# Side-chain swaps in a minibinder against virginiamycin B lyase

The starting design is an 89-residue minibinder that rests its first and third helices against strands and neighbouring loops of virginiamycin B lyase from Streptomyces. All structures and outcomes described here are computational predictions, and none has been tested in the laboratory.

Target sequence, possibly a single domain of the enzyme: MHRLAADSQPIYLARGPRCAMFFTELTGNRIGRIDADGRMREYDIPTPDSRPVAVAAGRRGHMWFTEEAGAAYAELDPDNGRITEHRTDVPGAKLAGLAFDCFGNLWVQYNQPGLIDRVRPDLTTSRYTLPTPTPAS

Starting design: SNLSKEQIRDMARTYLRIMVNGIKYLLARGVDPRTMIRSLDQSMDVLAEYVELAERAGVDVDAIIREVSGGDEYIESLLREFVDAVRRS

Predicted starting complex, target first:
């Protein structure tokens, strides 16, 4: 039986290394981990009230997540607990979704503004604006 | 794995509760929660695996859906859509 702190509000799951499952704690401001044997561990996010949303496994067994209010995407080394944050340069940004493609690029989806970033392994970034609606023909 | 049926039930309950929280997060922001079914959401891949594991172990996933939905019929219907989607994929 595993337990979460009150008012943590976990909202997304992803598989990580060693058959562990990782989740974001939206209001708890942590990354949670459930090991294959059911034991739990939590990693505190350095930016307070960052509101982590999506989480996914990336290269080297690190877990990557978005910070909606922190306006960043971040990388967790689950073995030593180090979190490295990469702040966006977009004013007022609210990051939400992320996923890795089969080439190791991280795709970051913004709820505000309507952008998608493709972040390469060396962190160089291509930015795409979501298309505006077109009238029905 | 060597997980007991009760451990599998507890894990499934935890995962489905997290899905409920994700649905509530999206609803609070005015976002259609069914967007989580698209391929960018890692939670759906995890849900698929653990729904299958639970059902193979004889865990009543539908009972858990009702439990974690807390009597909210709208939340329950959305969660059931998510679970049904992973059963088809």
């Amino acid at each position: 039986m595993h337990r979460l702190a009150a008012d943590s509000q976990p909202i997304y799951l992803a598989r990580g290394p060693r058959c562990a499952m990782f989740f974001t704690e939206l209001t708890g401001n942590r990354i949670g981990r459930i090991d294959a044997d059911g034991r739990m561990r939590e990693y505190d996010i350095p930016t307070p009230d960052s509101r982590p949303v999506a989480v996914a496994a990336g290269r080297r067994g690190h877990m990557w997540f978005t910070e909606e209010a922190g306006a960043a995407y971040a990388e967790l080394d689950p073995d030593n607990g180090r979190i490295t944050e990469h702040r966006t340069d977009v004013p007022g940004a609210k990051l939400a979704g992320l996923a890795f493609d089969c080439f190791g690029n991280l795709w970051v989806q913004y709820n505000q503004p309507g952008l998608i970033d493709r972040v390469r392994p060396d962190l160089t970034t291509s930015r795409y604006t979501l298309p505006t609606p077109t009238p029905a023909s | 794995s060597n997980l007991s049926k009760e451990q599998i039930r507890d894990m499934a309950r935890t995962y489905l509760r997290i899905m409920v929280n994700g649905i509530k997060y999206l609803l609070a922001r005015g976002v259609d929660p069914r967007t989580m079914i698209r391929s960018l959401d890692q939670s759906m891949d995890v849900l698929a695996e653990y729904v299958e594991l639970a059902e193979r172990a004889g865990v009543d996933v539908d009972a858990i859906i009702r439990e974690v939905s807390g009597g909210d019929e709208y939340i329950e219907s959305l969660l059931r859509e998510f679970v049904d989607a992973v059963r088809r994929s």

On the binder's first helix, Y15 and I18 cover a largely hydrophobic surface formed by target P10, I11, Y12, L13, M21, F23 and I34. Further along, binder N21 hydrogen-bonds to the backbone of target P10, while binder Y25 and R29 engage target E68. On the third helix, binder V46 and Y50 lie against target M21, and binder E49 forms a salt bridge with target R15.

Each design makes one swap in the binder and is compared with the running best, initially the starting design.

## T14L

T14L, in the first helix, is predicted to boost binding greatly. Threonine only grazes target H2 and I34, whereas leucine settles against target F23 and I34. The larger nonpolar side chain probably fills this hydrophobic patch better, outweighing a lost hydrogen bond between binder S43 and the backbone of target L13. This design becomes the running best.

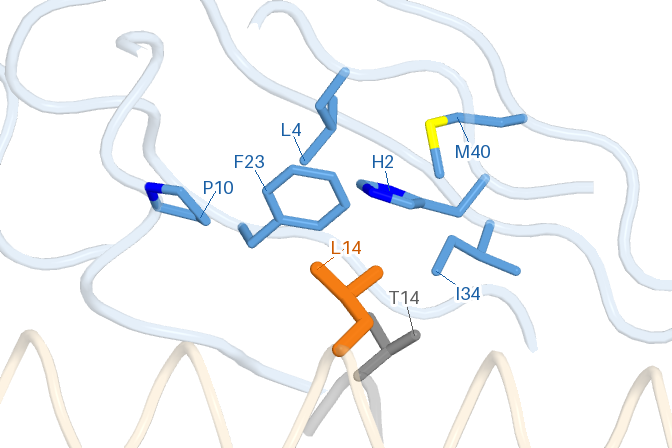
T14L beside target F23 and I34, with the old side chain in gray, the new one in orange and target residues in blue. Dashes in these pictures mark polar contacts in a single prediction; the text counts only contacts that most of the models share.

## I18V

With I18V, predicted binding is essentially unchanged. Valine, one carbon smaller, still covers target P10 through L13 but no longer reaches F23, suggesting that this last contact is dispensable here. The running best keeps isoleucine.

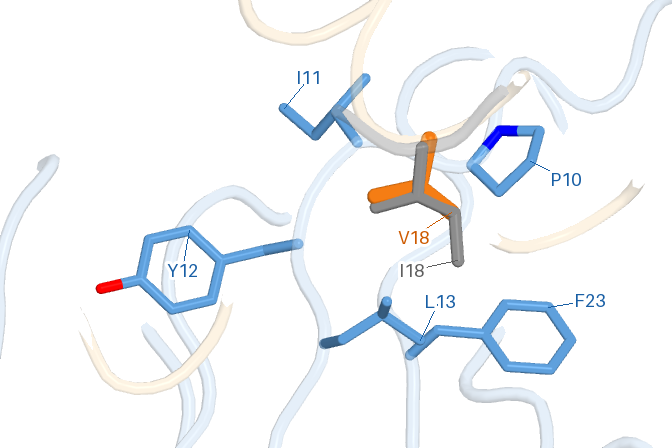
I18V among target P10, I11, Y12, L13 and F23.

## M11I

The M11I design is predicted to bind better. Both side chains touch target M1 from the first helix, so the contacts do not explain the gain, although the less flexible isoleucine may give up less freedom on binding. The swap is carried forward with T14L.

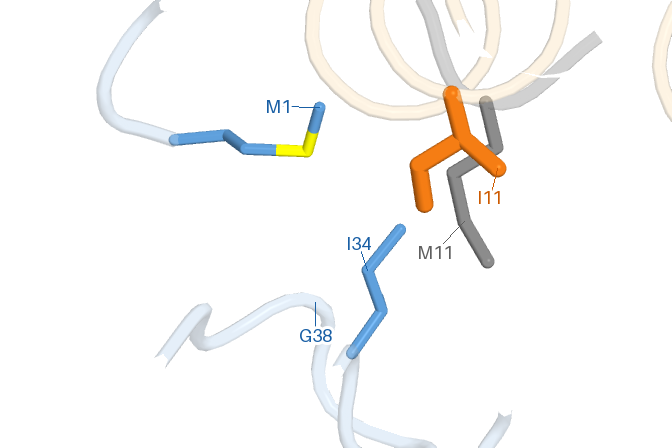
M11I near target M1, I34 and G38.

## I18E

I18E is expected to give a far weaker binder. Isoleucine lies against target P10 through L13 and F23, while the glutamate design cannot be placed reliably on the target. The likely cause is the cost of burying a charge among nonpolar groups. The swap is dropped.

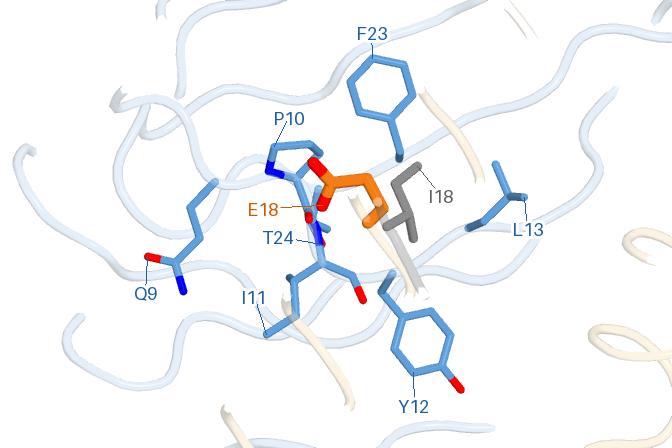
I18E laid onto the earlier design's pose, near target P10, L13 and F23.

## N21L

Predicted binding is sharply reduced by N21L. Asparagine touches target I11 and hydrogen-bonds to the backbone of target P10; with leucine, no dependable binding arrangement emerges. A hydrocarbon side chain cannot supply that bond, which may account for the loss. Asparagine stays.

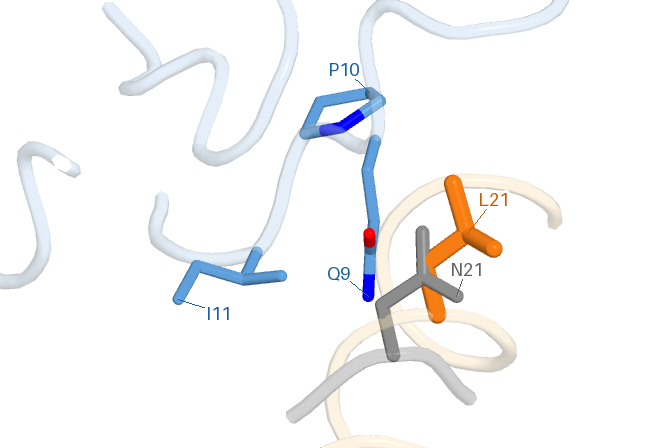
N21L next to target Q9, P10 and I11.

## I11H

The binder swap I11H is predicted to diminish binding. Histidine meets target G38 in place of M1, perhaps because its polar ring is a poorer partner for methionine than an aliphatic group is. The running best retains isoleucine.

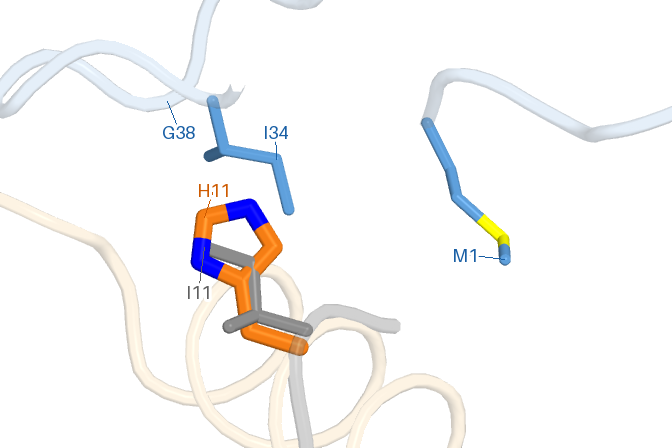
I11H with target M1, I34 and G38.

## D10S

D10S leaves predicted binding about the same. Serine maintains this first-helix position's contact with target M1 but loses the salt bridge that aspartate makes to target R3 in the running best. Elsewhere, binder I11 reaches target I34, and binder V46 parts from target R15. The bridge appears to contribute little, and the swap is not adopted.

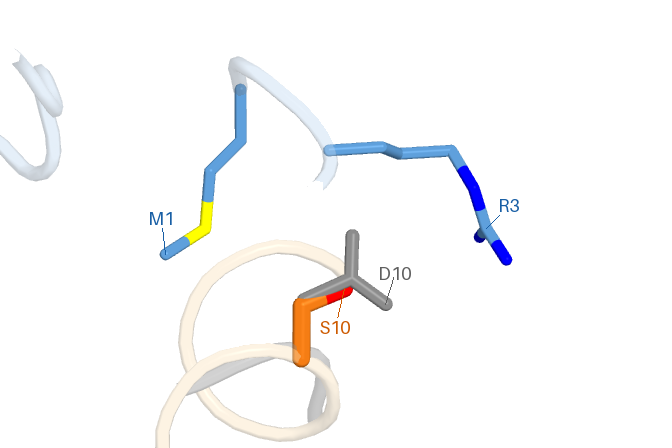
D10S beside target M1 and R3.

## I18Y

The I18Y design is predicted to bind far worse. Isoleucine's fit against target P10 through L13 and F23 gives way to an uncertain placement of the binder. Tyrosine is plausibly too bulky for the space, and isoleucine remains.

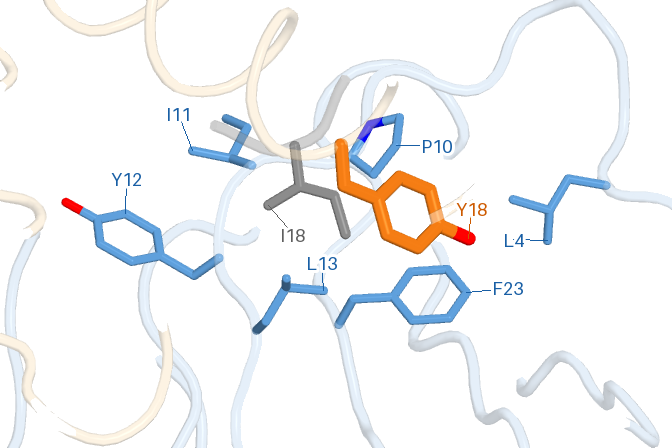
I18Y among target L4, P10, L13 and F23.

## L14W

L14W greatly reduces predicted binding. In the running best, leucine contacts target P10, F23 and I34; tryptophan trades P10 for L13. Binder I18 also loses target Y12, and binder R29 loses its packing against target N111 and sits near the similarly charged target R51. The large ring may shift the helix, so that the damage spreads along it. Leucine is kept.

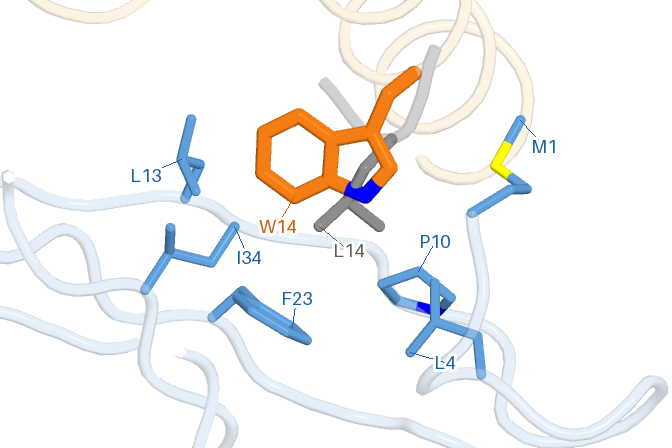
L14W with target P10, L13, F23 and I34.

## L14M

A weaker binder is expected from L14M. Methionine retains target F23 and I34 and extends to L4 and M40, but leaves P10. Its longer reach apparently does not compensate for leucine's compact, branched shape, and the swap is set aside.

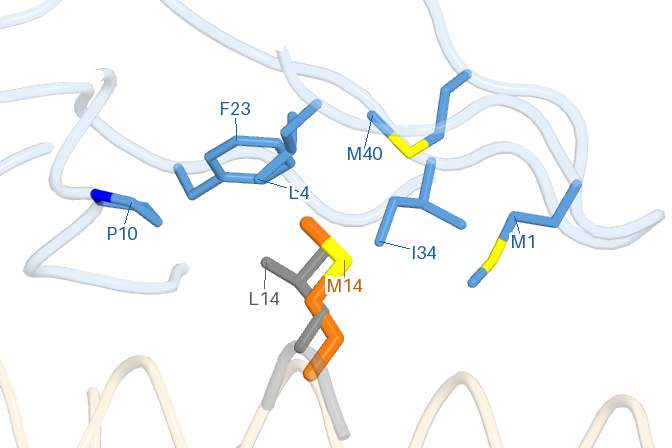
L14M amid target L4, P10, F23, I34 and M40.

## Y25L

Y25L is predicted to diminish binding severely. From the first helix, tyrosine rests against target I11 and V53 and hydrogen-bonds to target E68 and N111. Leucine merely brushes target I11, and binder R29 stops packing against target N111. Ring and hydroxyl may both matter, though this swap cannot separate them. Tyrosine stays.

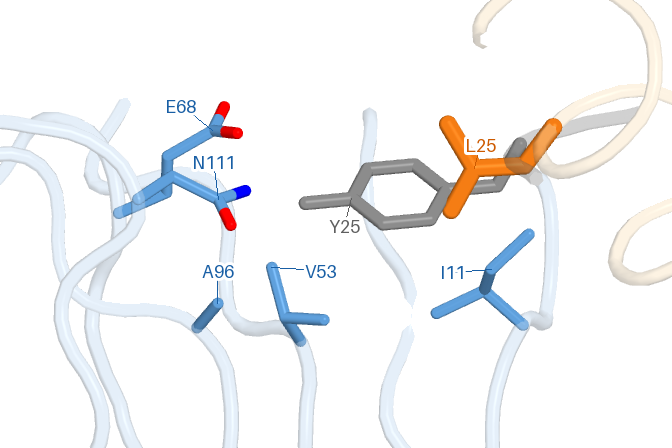
Y25L facing target I11, V53, E68 and N111.

## N21D

With N21D, the design is predicted to bind much worse. Aspartate touches target Q9 and P10 but loses target I11 and the hydrogen bond to the P10 backbone. Although shaped like asparagine, it has no amide to donate a bond to a backbone carbonyl, which probably explains the result. New contacts from binder Y25 to target L26 and binder Q42 to target A14 do not rescue the design, and it is discarded.

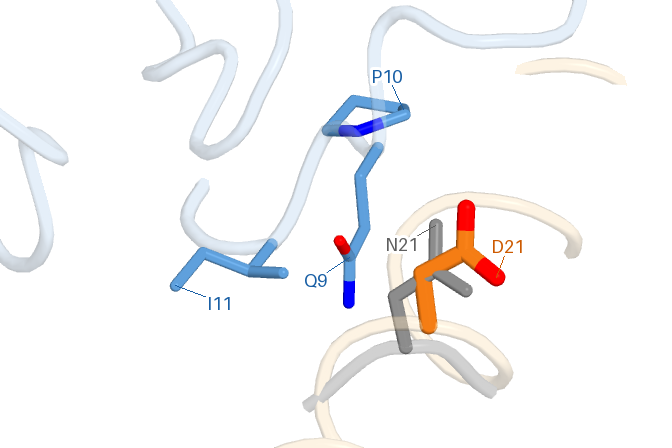
N21D alongside target Q9, P10 and I11.

## L3V

Predicted binding is reduced by L3V, in a loop near the binder's N terminus. Leucine leans on target D37, whereas valine makes no lasting contact, presumably because it is too short. The running best stands.

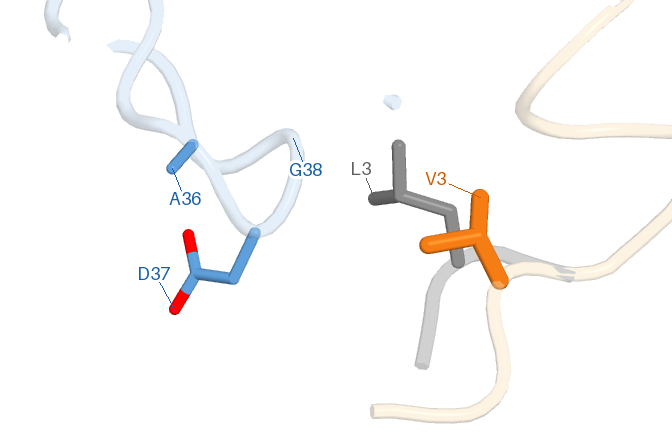
L3V near target A36, D37 and G38.

## I18T

I18T has no clear effect on predicted binding. Like valine, threonine keeps target P10 through L13 and gives up F23, while binder I11 gains target I34. A small beta-branched shape seems sufficient here, even with a hydroxyl. The swap is not carried forward.

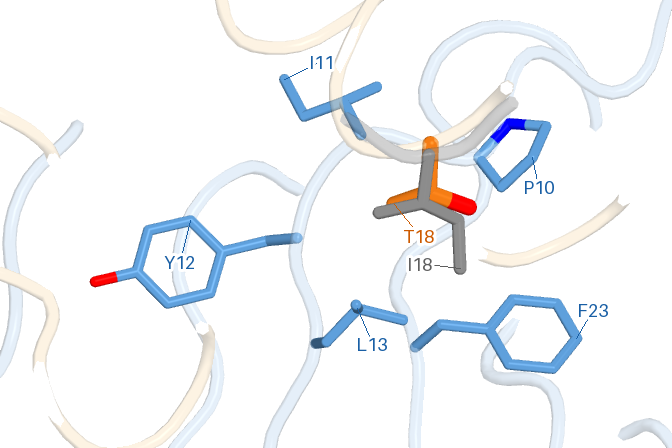
I18T against target P10, I11, Y12, L13 and F23.

## D10K

The D10K design is predicted to bind about as well as the running best. Lysine loses the salt bridge to target R3 and only skims target M1, while binder I11 again picks up target I34. Tolerance of a reversed charge suggests a peripheral position. Aspartate is retained.

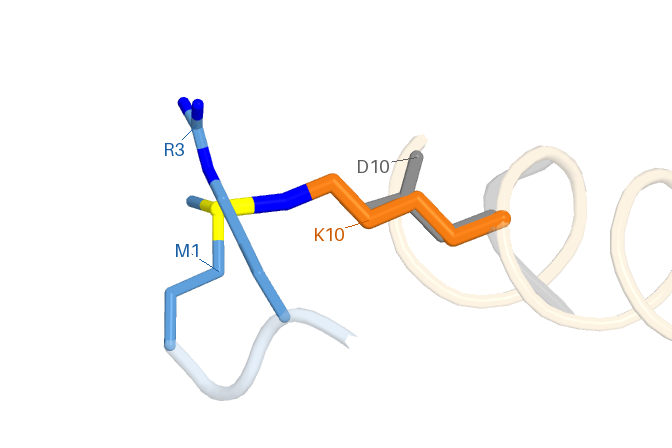
D10K close to target M1 and R3.

## Y15V

Y15V is expected to produce a much stronger binder. Valine keeps tyrosine's contacts with target L13 and M21 but leaves target I34, which binder I11 now touches. Binder D41, in a loop, also comes against target Y12 and hydrogen-bonds to it. Removing the bulky ring may let the binder sit more closely. This design becomes the running best.

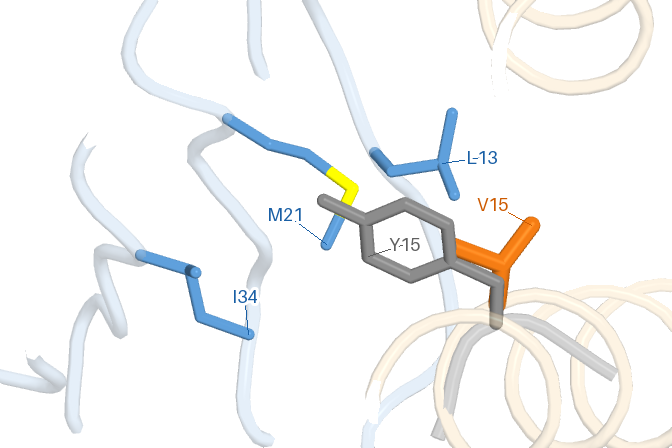
Y15V beside target L13, M21 and I34.

## E49Y

E49Y, in the third helix, reduces predicted binding. Glutamate's salt bridge to target R15 disappears, and tyrosine finds no stable partner. Binder L14 loses target I34, binder V15 loses target L13, and binder D41 loses its hydrogen bond to target Y12. In exchange, binder L40 meets target Y12 and binder S43 bonds to the target L13 backbone. The charge pair may help hold the interface in register, and glutamate is kept.

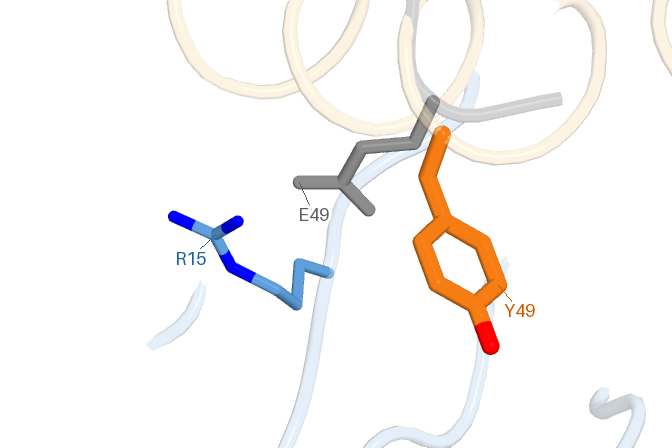
E49Y opposite target R15.

## D10T

Predicted binding is effectively unchanged by D10T. In the running best, aspartate contacts only target M1, and threonine does the same. Binder L14 gains target L4 with no evident benefit, and the swap is not taken up.

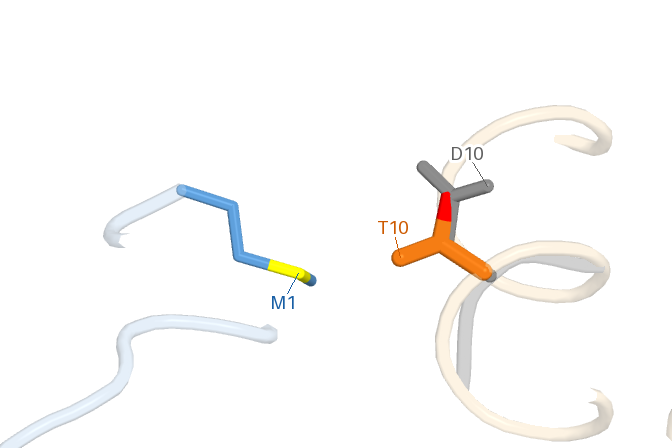
D10T next to target M1.

## The design with M11I/T14L/Y15V

The best design overall combines M11I/T14L/Y15V and is predicted to bind far better than the start, with a confidently modelled interface.

Final sequence: SNLSKEQIRDIARLVLRIMVNGIKYLLARGVDPRTMIRSLDQSMDVLAEYVELAERAGVDVDAIIREVSGGDEYIESLLREFVDAVRRS

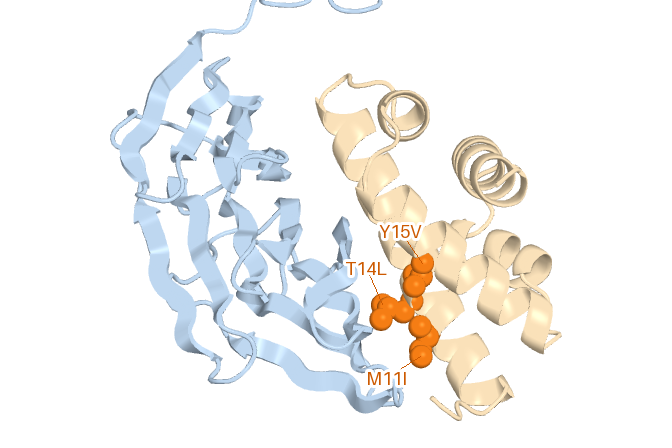
The whole final complex, with the target in pale blue, the binder in pale orange and the M11I/T14L/Y15V side chains as orange spheres.

## What the target wants from a binder

The predictions favor compact, branched side chains where the binder's first helix meets target M1, P10, L13, M21, F23 and I34. Among the residues tried, that means isoleucine at binder position 11, leucine at 14, valine at 15, and isoleucine, valine or threonine at 18. Aromatic residues fare worse at each of these positions, as do glutamate at 18 and threonine at 14. Leucine is also preferred to valine at binder position 3.

Around this core, the predictions favor specific polar partners: binder N21 for the target P10 backbone, binder Y25 for target E68 and N111, and binder E49 for target R15. Hydrophobic replacements at these sites, or an acid at 21, are best avoided. Binder position 10, by contrast, accepts either charge or a small polar residue with little change in predicted binding.